# Changes at the interface of a helical minibinder and a Solibacillus protein

The starting design is a 93-residue, three-helix minibinder that lies against the helices of a nucleotide modification associated domain-containing protein from Solibacillus.

Target sequence: MQINPMRIQEQTDDLAQLLAKKNADYGNSFEEQFNEYGLTCVLIRLDDKLRRLKNLNKNEAQVNESIADTLQDIAGYAILASILTENENR

Starting design: SLLEKVRELVEKMRELLRKIIRLLREYEKNPTEEIREQVDEAAEEFIDTTLAFIETMREAIEEGEDLSNYQDYFQEALQIIALFVLYFMLFLQ

The two are predicted to dock like this:
């Protein structure tokens, strides 16, 4: 494992591309739900994924792939929510 | 107050993220089981602290508080969560 600025940039770029593709494919459905239900929908989704991450961290050899998927979901929700709530002052 | 509790939780999340990043850099230089265990322990504490933050935010919403007072803390928490994920994913590789 090597943690350096180039590796961080690669992971950030990969996540950004994934989120942009999901947003384009689904017609920004997360934003629509945020507009309808507010912050609550973000908090529930993060809670669910964090509890799943905690449980996976305690279990079996196949867990690393599920952990990575769960981590991606958590980052995705956090980044999208940050963008949507940042605009409240505009 | 709920606002004070949110502030304290975000501060703790920030401290834990800094600890995790420091430990991961130490692990990169000297990959010992002892450091790996410290990363795992800090990550679990980070998850628990973040769950507490979420619960407190849900309470603030349920109580009808003015969420503009929470805006800066909430934004910081989301950034901390995203950074935790990015660093922890690098660690798992």
């Amino acid at each position: 494992m090597q943690i350096n600025p180039m590796r961080i940039q690669e992971q950030t770029d990969d996540l950004a591309q994934l989120l942009a593709k999901k947003n384009a494919d689904y017609g920004n459905s997360f934003e629509e739900q945020f507009n309808e239900y507010g912050l609550t929908c973000v908090l529930i989704r993060l809670d669910d994924k964090l509890r799943r991450l905690k449980n996976l961290n305690k279990n079996e050899a196949q867990v690393n792939e599920s952990i990575a998927d769960t981590l991606q979901d958590i980052a995705g929700y956090a980044i999208l929510a940050s963008i949507l709530t940042e605009n409240e002052n505009r | 107050s709920l606002l004070e509790k949110v502030r304290e939780l975000v501060e703790k999340m920030r401290e834990l993220l800094r600890k995790i990043i420091r430990l991961l850099r130490e692990y990169e230089k000297n990959p010992t089981e002892e450091i790996r265990e410290q990363v795992d322990e800090a990550a679990e504490e980070f998850i628990d602290t973040t769950l507490a933050f979420i619960e407190t935010m849900r309470e603030a919403i349920e109580e009808g508080e003015d969420l503009s007072n929470y805006q800066d803390y909430f934004q910081e928490a989301l950034q901390i969560i995203a950074l935790f994920v990015l660093y922890f994913m690098l660690f798992l590789q």

Binder helix 2 runs along target L39 to K54, helix 3 covers a largely nonpolar surface including target L71 and A78, and helix 1 meets the target's N-terminus. All structures and binding effects described here come from prediction, not measurement.

Each mutant is made from and compared with the template, the best design so far. Residues belong to the binder unless marked as the target's.

## 1. I54Y and R58F

With I54Y and R58F, the binder is predicted to underperform the template severely. In the template, both helix 2 residues touch target L43, and I54 also meets target L46 and D47. The mutant cannot be placed reliably, so crowding by the rings is only a possible explanation.

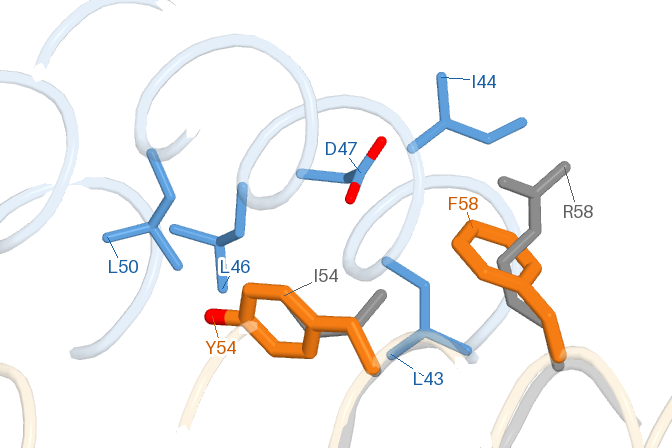
I54Y and R58F near target L43, L46 and D47, with old side chains gray, new ones orange and target residues blue. The close-ups each come from a single predicted structure, whose polar contacts are dashed; the text counts only contacts that most of the models share.

## 2. M57L and R58F

If the binder undergoes M57L and R58F, its complex is expected to form about as readily. Both positions still rest on target L43, and F58 adds target I44. Since phenylalanine is tolerated here, I54Y is the likelier culprit in mutant 1.

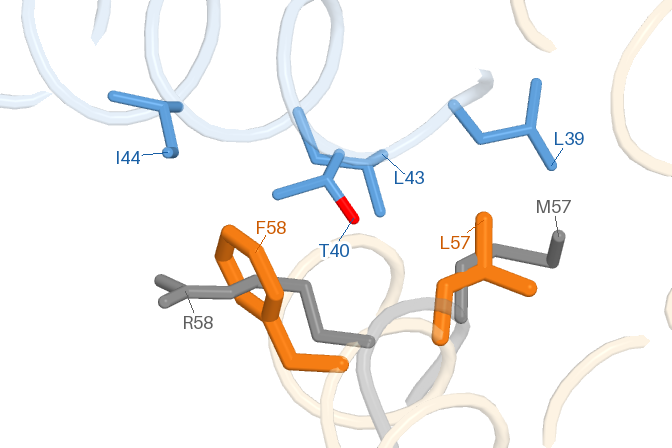
M57L and R58F beside target L43 and I44.

## 3. F74A and F91D

Under F74A and F91D, predicted affinity moves downward. On helix 3, F74 lies against target L39 and T85, whereas alanine only grazes the leucine, and Q75 loses its hydrogen bond to target T85. Position 91 hardly reaches target M1 either way, suggesting that lost bulk at 74 matters more.

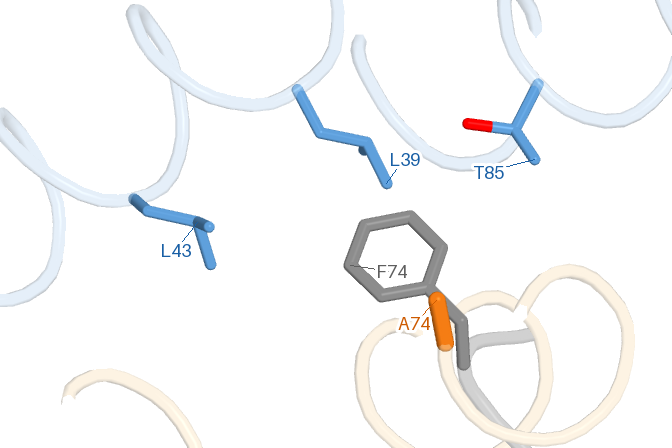
F74A with target L39, L43 and T85.

## 4. I61K and F91P

The main effect of I61K with F91P is a much weaker modelled interaction. Position 61 shifts from target L39 to T40. F88 leaves target L71, and Q93 loses its hydrogen bonds to target R7 and Q11. Proline may distort the end of helix 3, although the lysine could also contribute.

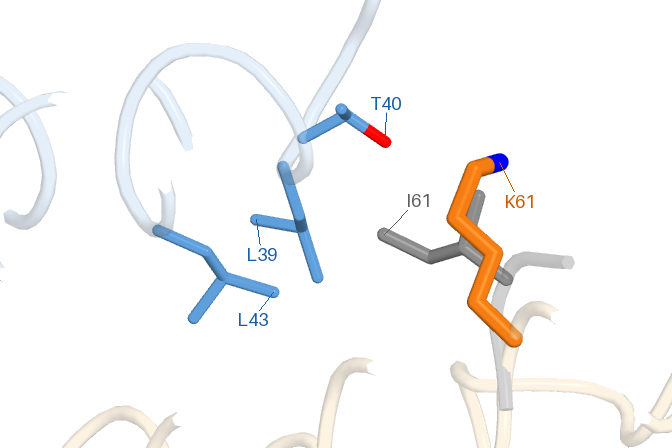
I61K near target L39, T40 and L43.

## 5. I47K and D48T

Per the model, I47K with D48T greatly impairs recognition of the target. Position 47 keeps target L53 but exchanges target L50 for K54, while the salt bridge from 48 to that lysine becomes a hydrogen bond. Lost nonpolar packing and adjacent positive charges plausibly outweigh a new salt bridge between E44 and target K54.

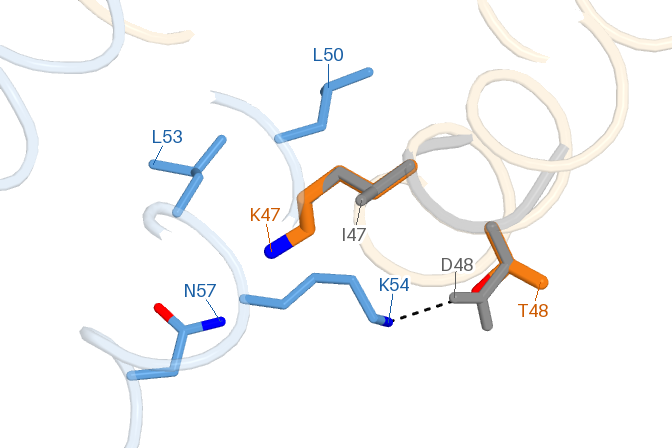
I47K and D48T facing target L50, L53 and K54.

## 6. L51F and M57E

Assessed with L51F and M57E, the binder falls far below the template in predicted binding. Position 51 still meets target D47, L50 and R51, and 57 still meets target L43, but I47 loses target L50. The ring may disturb neighbouring packing, and glutamate may be poorly suited to lie against leucine.

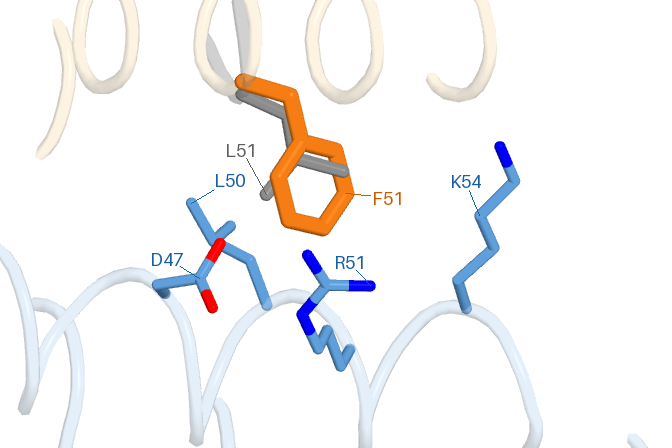
L51F among target D47, L50 and R51.

## 7. E28G and L90I

With E28G and L90I, the complex is predicted to form about as readily as before. Glycine gives up the hydrogen bond from E28 to the backbone of target I3, and most contact with target M1 and Q2. I90 retains target R7, I8 and Q11 and adds target M1. The effects may be small or may cancel.

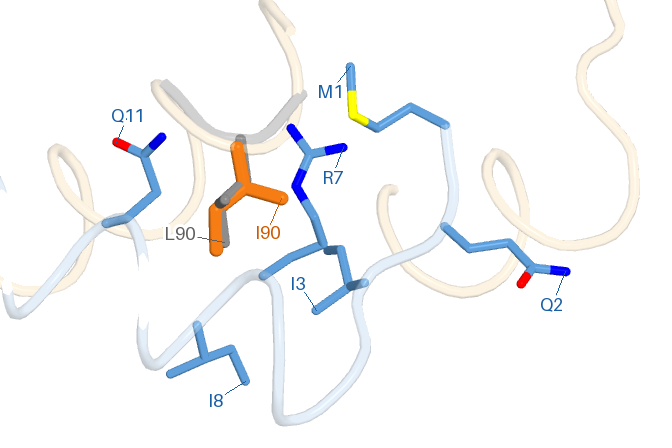
L90I beside target M1, R7, I8 and Q11.

## 8. E28M and D48L

Under E28M and D48L, computed affinity scarcely moves. M28 lies against target M1 and I3 without the backbone hydrogen bond, and L48 touches target K54 without the salt bridge. Q93 also loses its hydrogen bond to target Q11. Nonpolar contact may compensate for these polar losses.

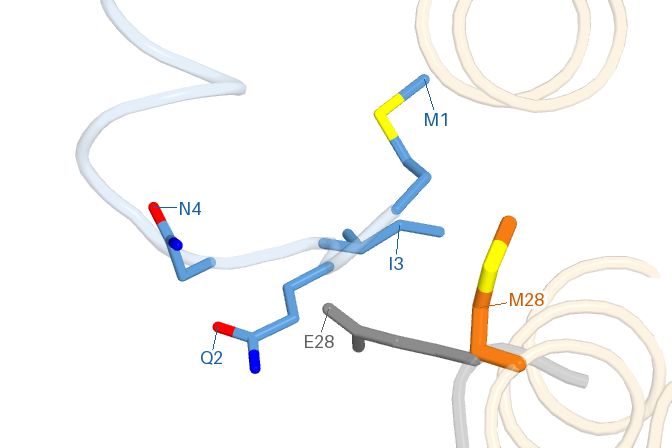
E28M next to target M1, Q2 and I3.

## 9. D48V and L51F

The notable point about D48V with L51F is that it sharply weakens the predicted interaction. The original residues engage target D47, L50, R51 and K54, but no dependable arrangement emerges for the mutant. Both mutants carrying L51F fare badly, which casts suspicion on the ring without isolating it.

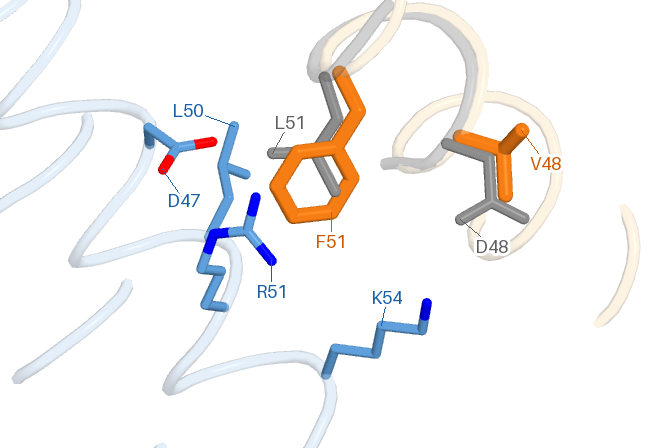
D48V and L51F near target D47, L50, R51 and K54.

## 10. E11K and M89L

According to the model, E11K with M89L leaves recognition essentially intact. Position 11, on helix 1, has no lasting target contact in either form. On helix 3, L89 keeps methionine's contacts with target L71 and Q72 and adds target Q11 and A68, without evident benefit.

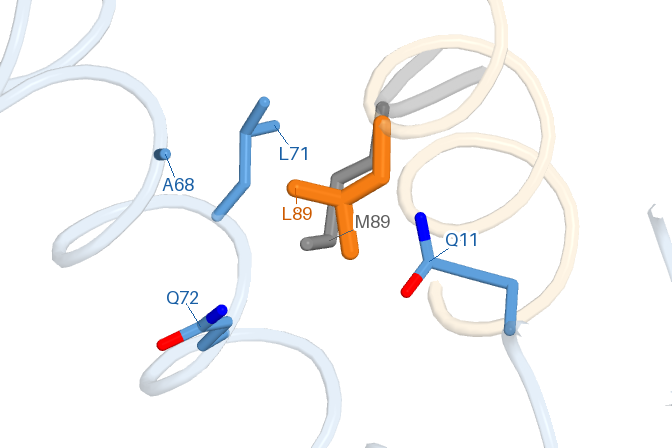
M89L among target Q11, A68, L71 and Q72.

## 11. Y27H and E28A

Carrying Y27H and E28A, the binder is predicted to perform like the template. Neither residue at 27 steadily engages the target, and A28 only brushes target M1. The hydrogen bond from E28 to target I3 again appears dispensable.

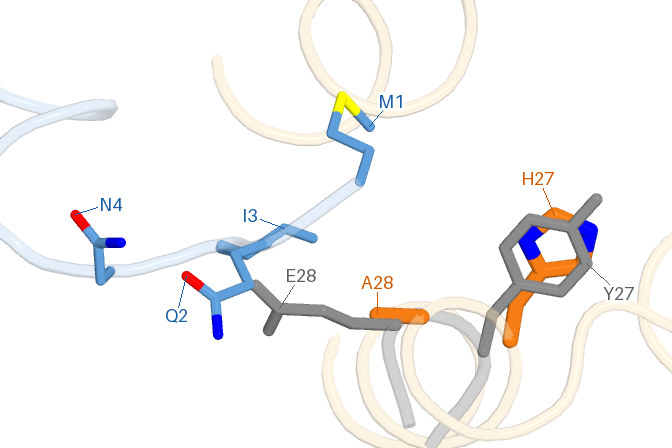
Y27H and E28A near target M1, Q2 and I3.

## 12. E44G and M89L

If the binder receives E44G and M89L, the complex is expected to form with similar ease. Glycine removes only marginal contacts between helix 2 and target K54 and K58, which may explain its tolerance. L89 repeats the contacts of mutant 10. The starting design remains the template.

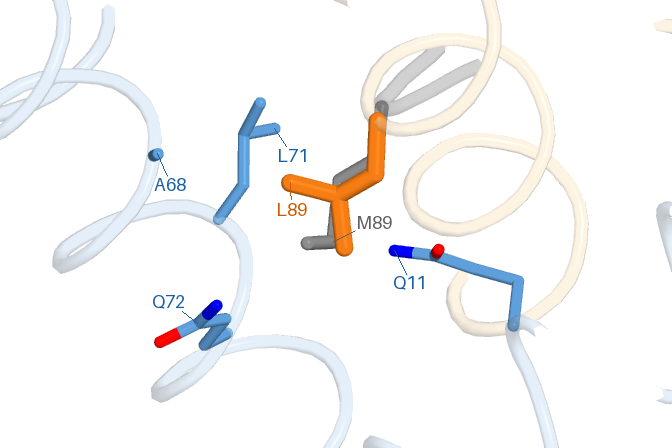
M89L with target Q11, A68, L71 and Q72.

## 13. Q71H and L86V

Under Q71H and L86V, predicted affinity moves upward. On helix 3, Q71 skims target T85, E86 and N89, and histidine similarly skims target T85, E86 and E88. Valine, like leucine, contacts target Q11. These contacts do not explain the gain or assign it to either change. Both are carried into the new template.

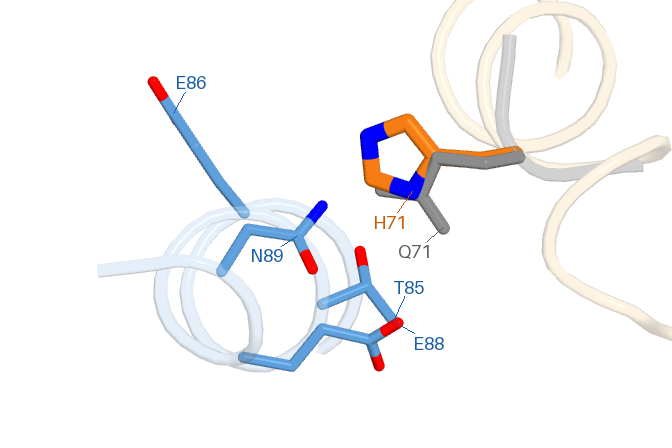
Q71H near target T85, E86, E88 and N89.

## 14. L24I and M89W

The finding for L24I with M89W is that it leaves the modelled interaction much as it was. Position 24 still touches target I3, and tryptophan keeps methionine's contacts in this template, with target Q11, L71 and Q72. E44 gains target K54 while L92 loses target I67. Position 89 seems to have room for a large ring.

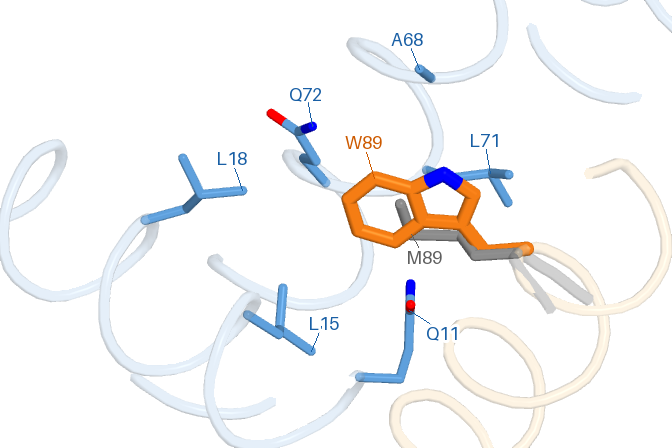
M89W among target Q11, L15, L71 and Q72.

## 15. L16D and E28A

Per the model, L16D with E28A leaves recognition about the same. Position 16 stays out of the interface, and alanine again sheds most of E28's contact with the target's N-terminus. Elsewhere, E44 meets target K54 and F84 meets target L53, with no net advantage.

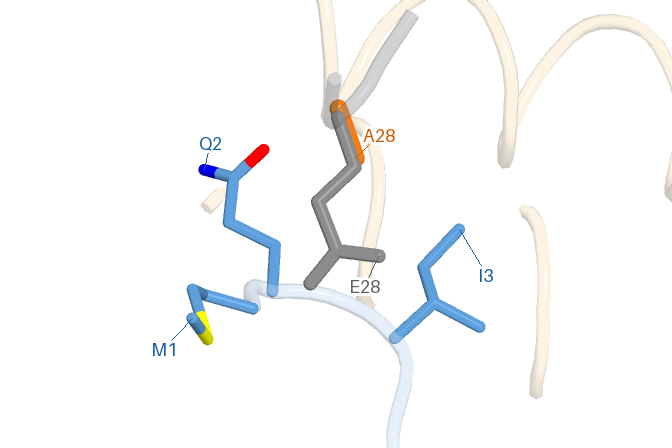
E28A beside target M1, Q2 and I3.

## 16. D40H and M89L

With D40H and M89L, the binder is predicted to outperform the template. D40, on helix 2, has no steady partner on the target, whereas H40 nestles against target N57 and E60 and hydrogen-bonds to both. R36 gains a salt bridge to target E60, perhaps helped by removal of the nearby negative charge, and E44 and F84 reach target K54 and L53, respectively.

L89 keeps target Q11 and L71 and trades target Q72 for L15 and A68. Since mutants 10 and 12 carry M89L without gain, D40H is the likelier cause, although their template differs. Both changes are kept.

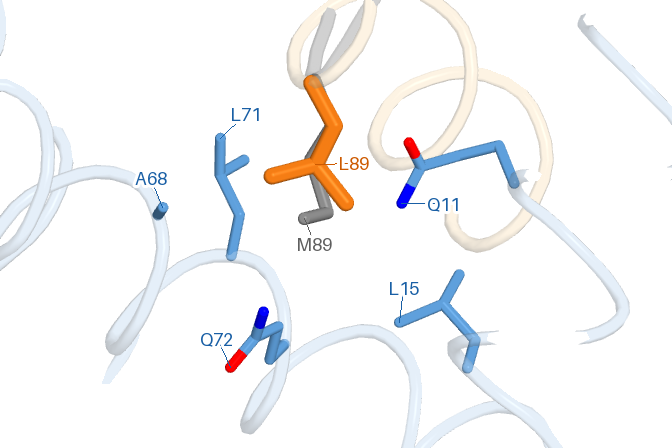
M89L surrounded by target Q11, L15, A68, L71 and Q72.

## The final design and what the target favors

Mutant 16 is the best design overall. It carries D40H, Q71H, L86V and M89L and is predicted to bind far better than the start.

Final design: SLLEKVRELVEKMRELLRKIIRLLREYEKNPTEEIREQVHEAAEEFIDTTLAFIETMREAIEEGEDLSNYHDYFQEALQIIALFVVYFLLFLQ

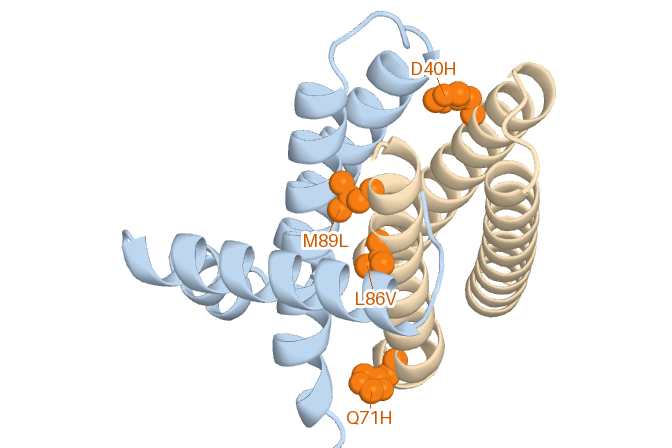
The final complex, with the target pale blue, the binder pale orange and side chains that differ from the start as orange spheres.

The predictions favor aliphatic side chains at binder positions 47, 51 and 54, against target L43, L46, L50 and L53. On helix 3, they favor a bulky nonpolar residue at 74, in an interface where L78, I81, V85 and F88 cover the surface around target L71 and A78, flanked by hydrogen bonds from Q75 and Q93. They also favor histidine at 40, facing target N57 and E60, and the pairing of H71 with V86. Position 28 is permissive, and 89 accepts methionine, leucine or tryptophan.

Although every change comes paired with another, the predictions argue against aromatic rings at 51 or 54, charges facing target leucines at 47, 57 or 61, alanine at 74, and proline within helix 3. At 48, leucine appears tolerated, while threonine and valine occur only in mutants predicted to bind much more weakly.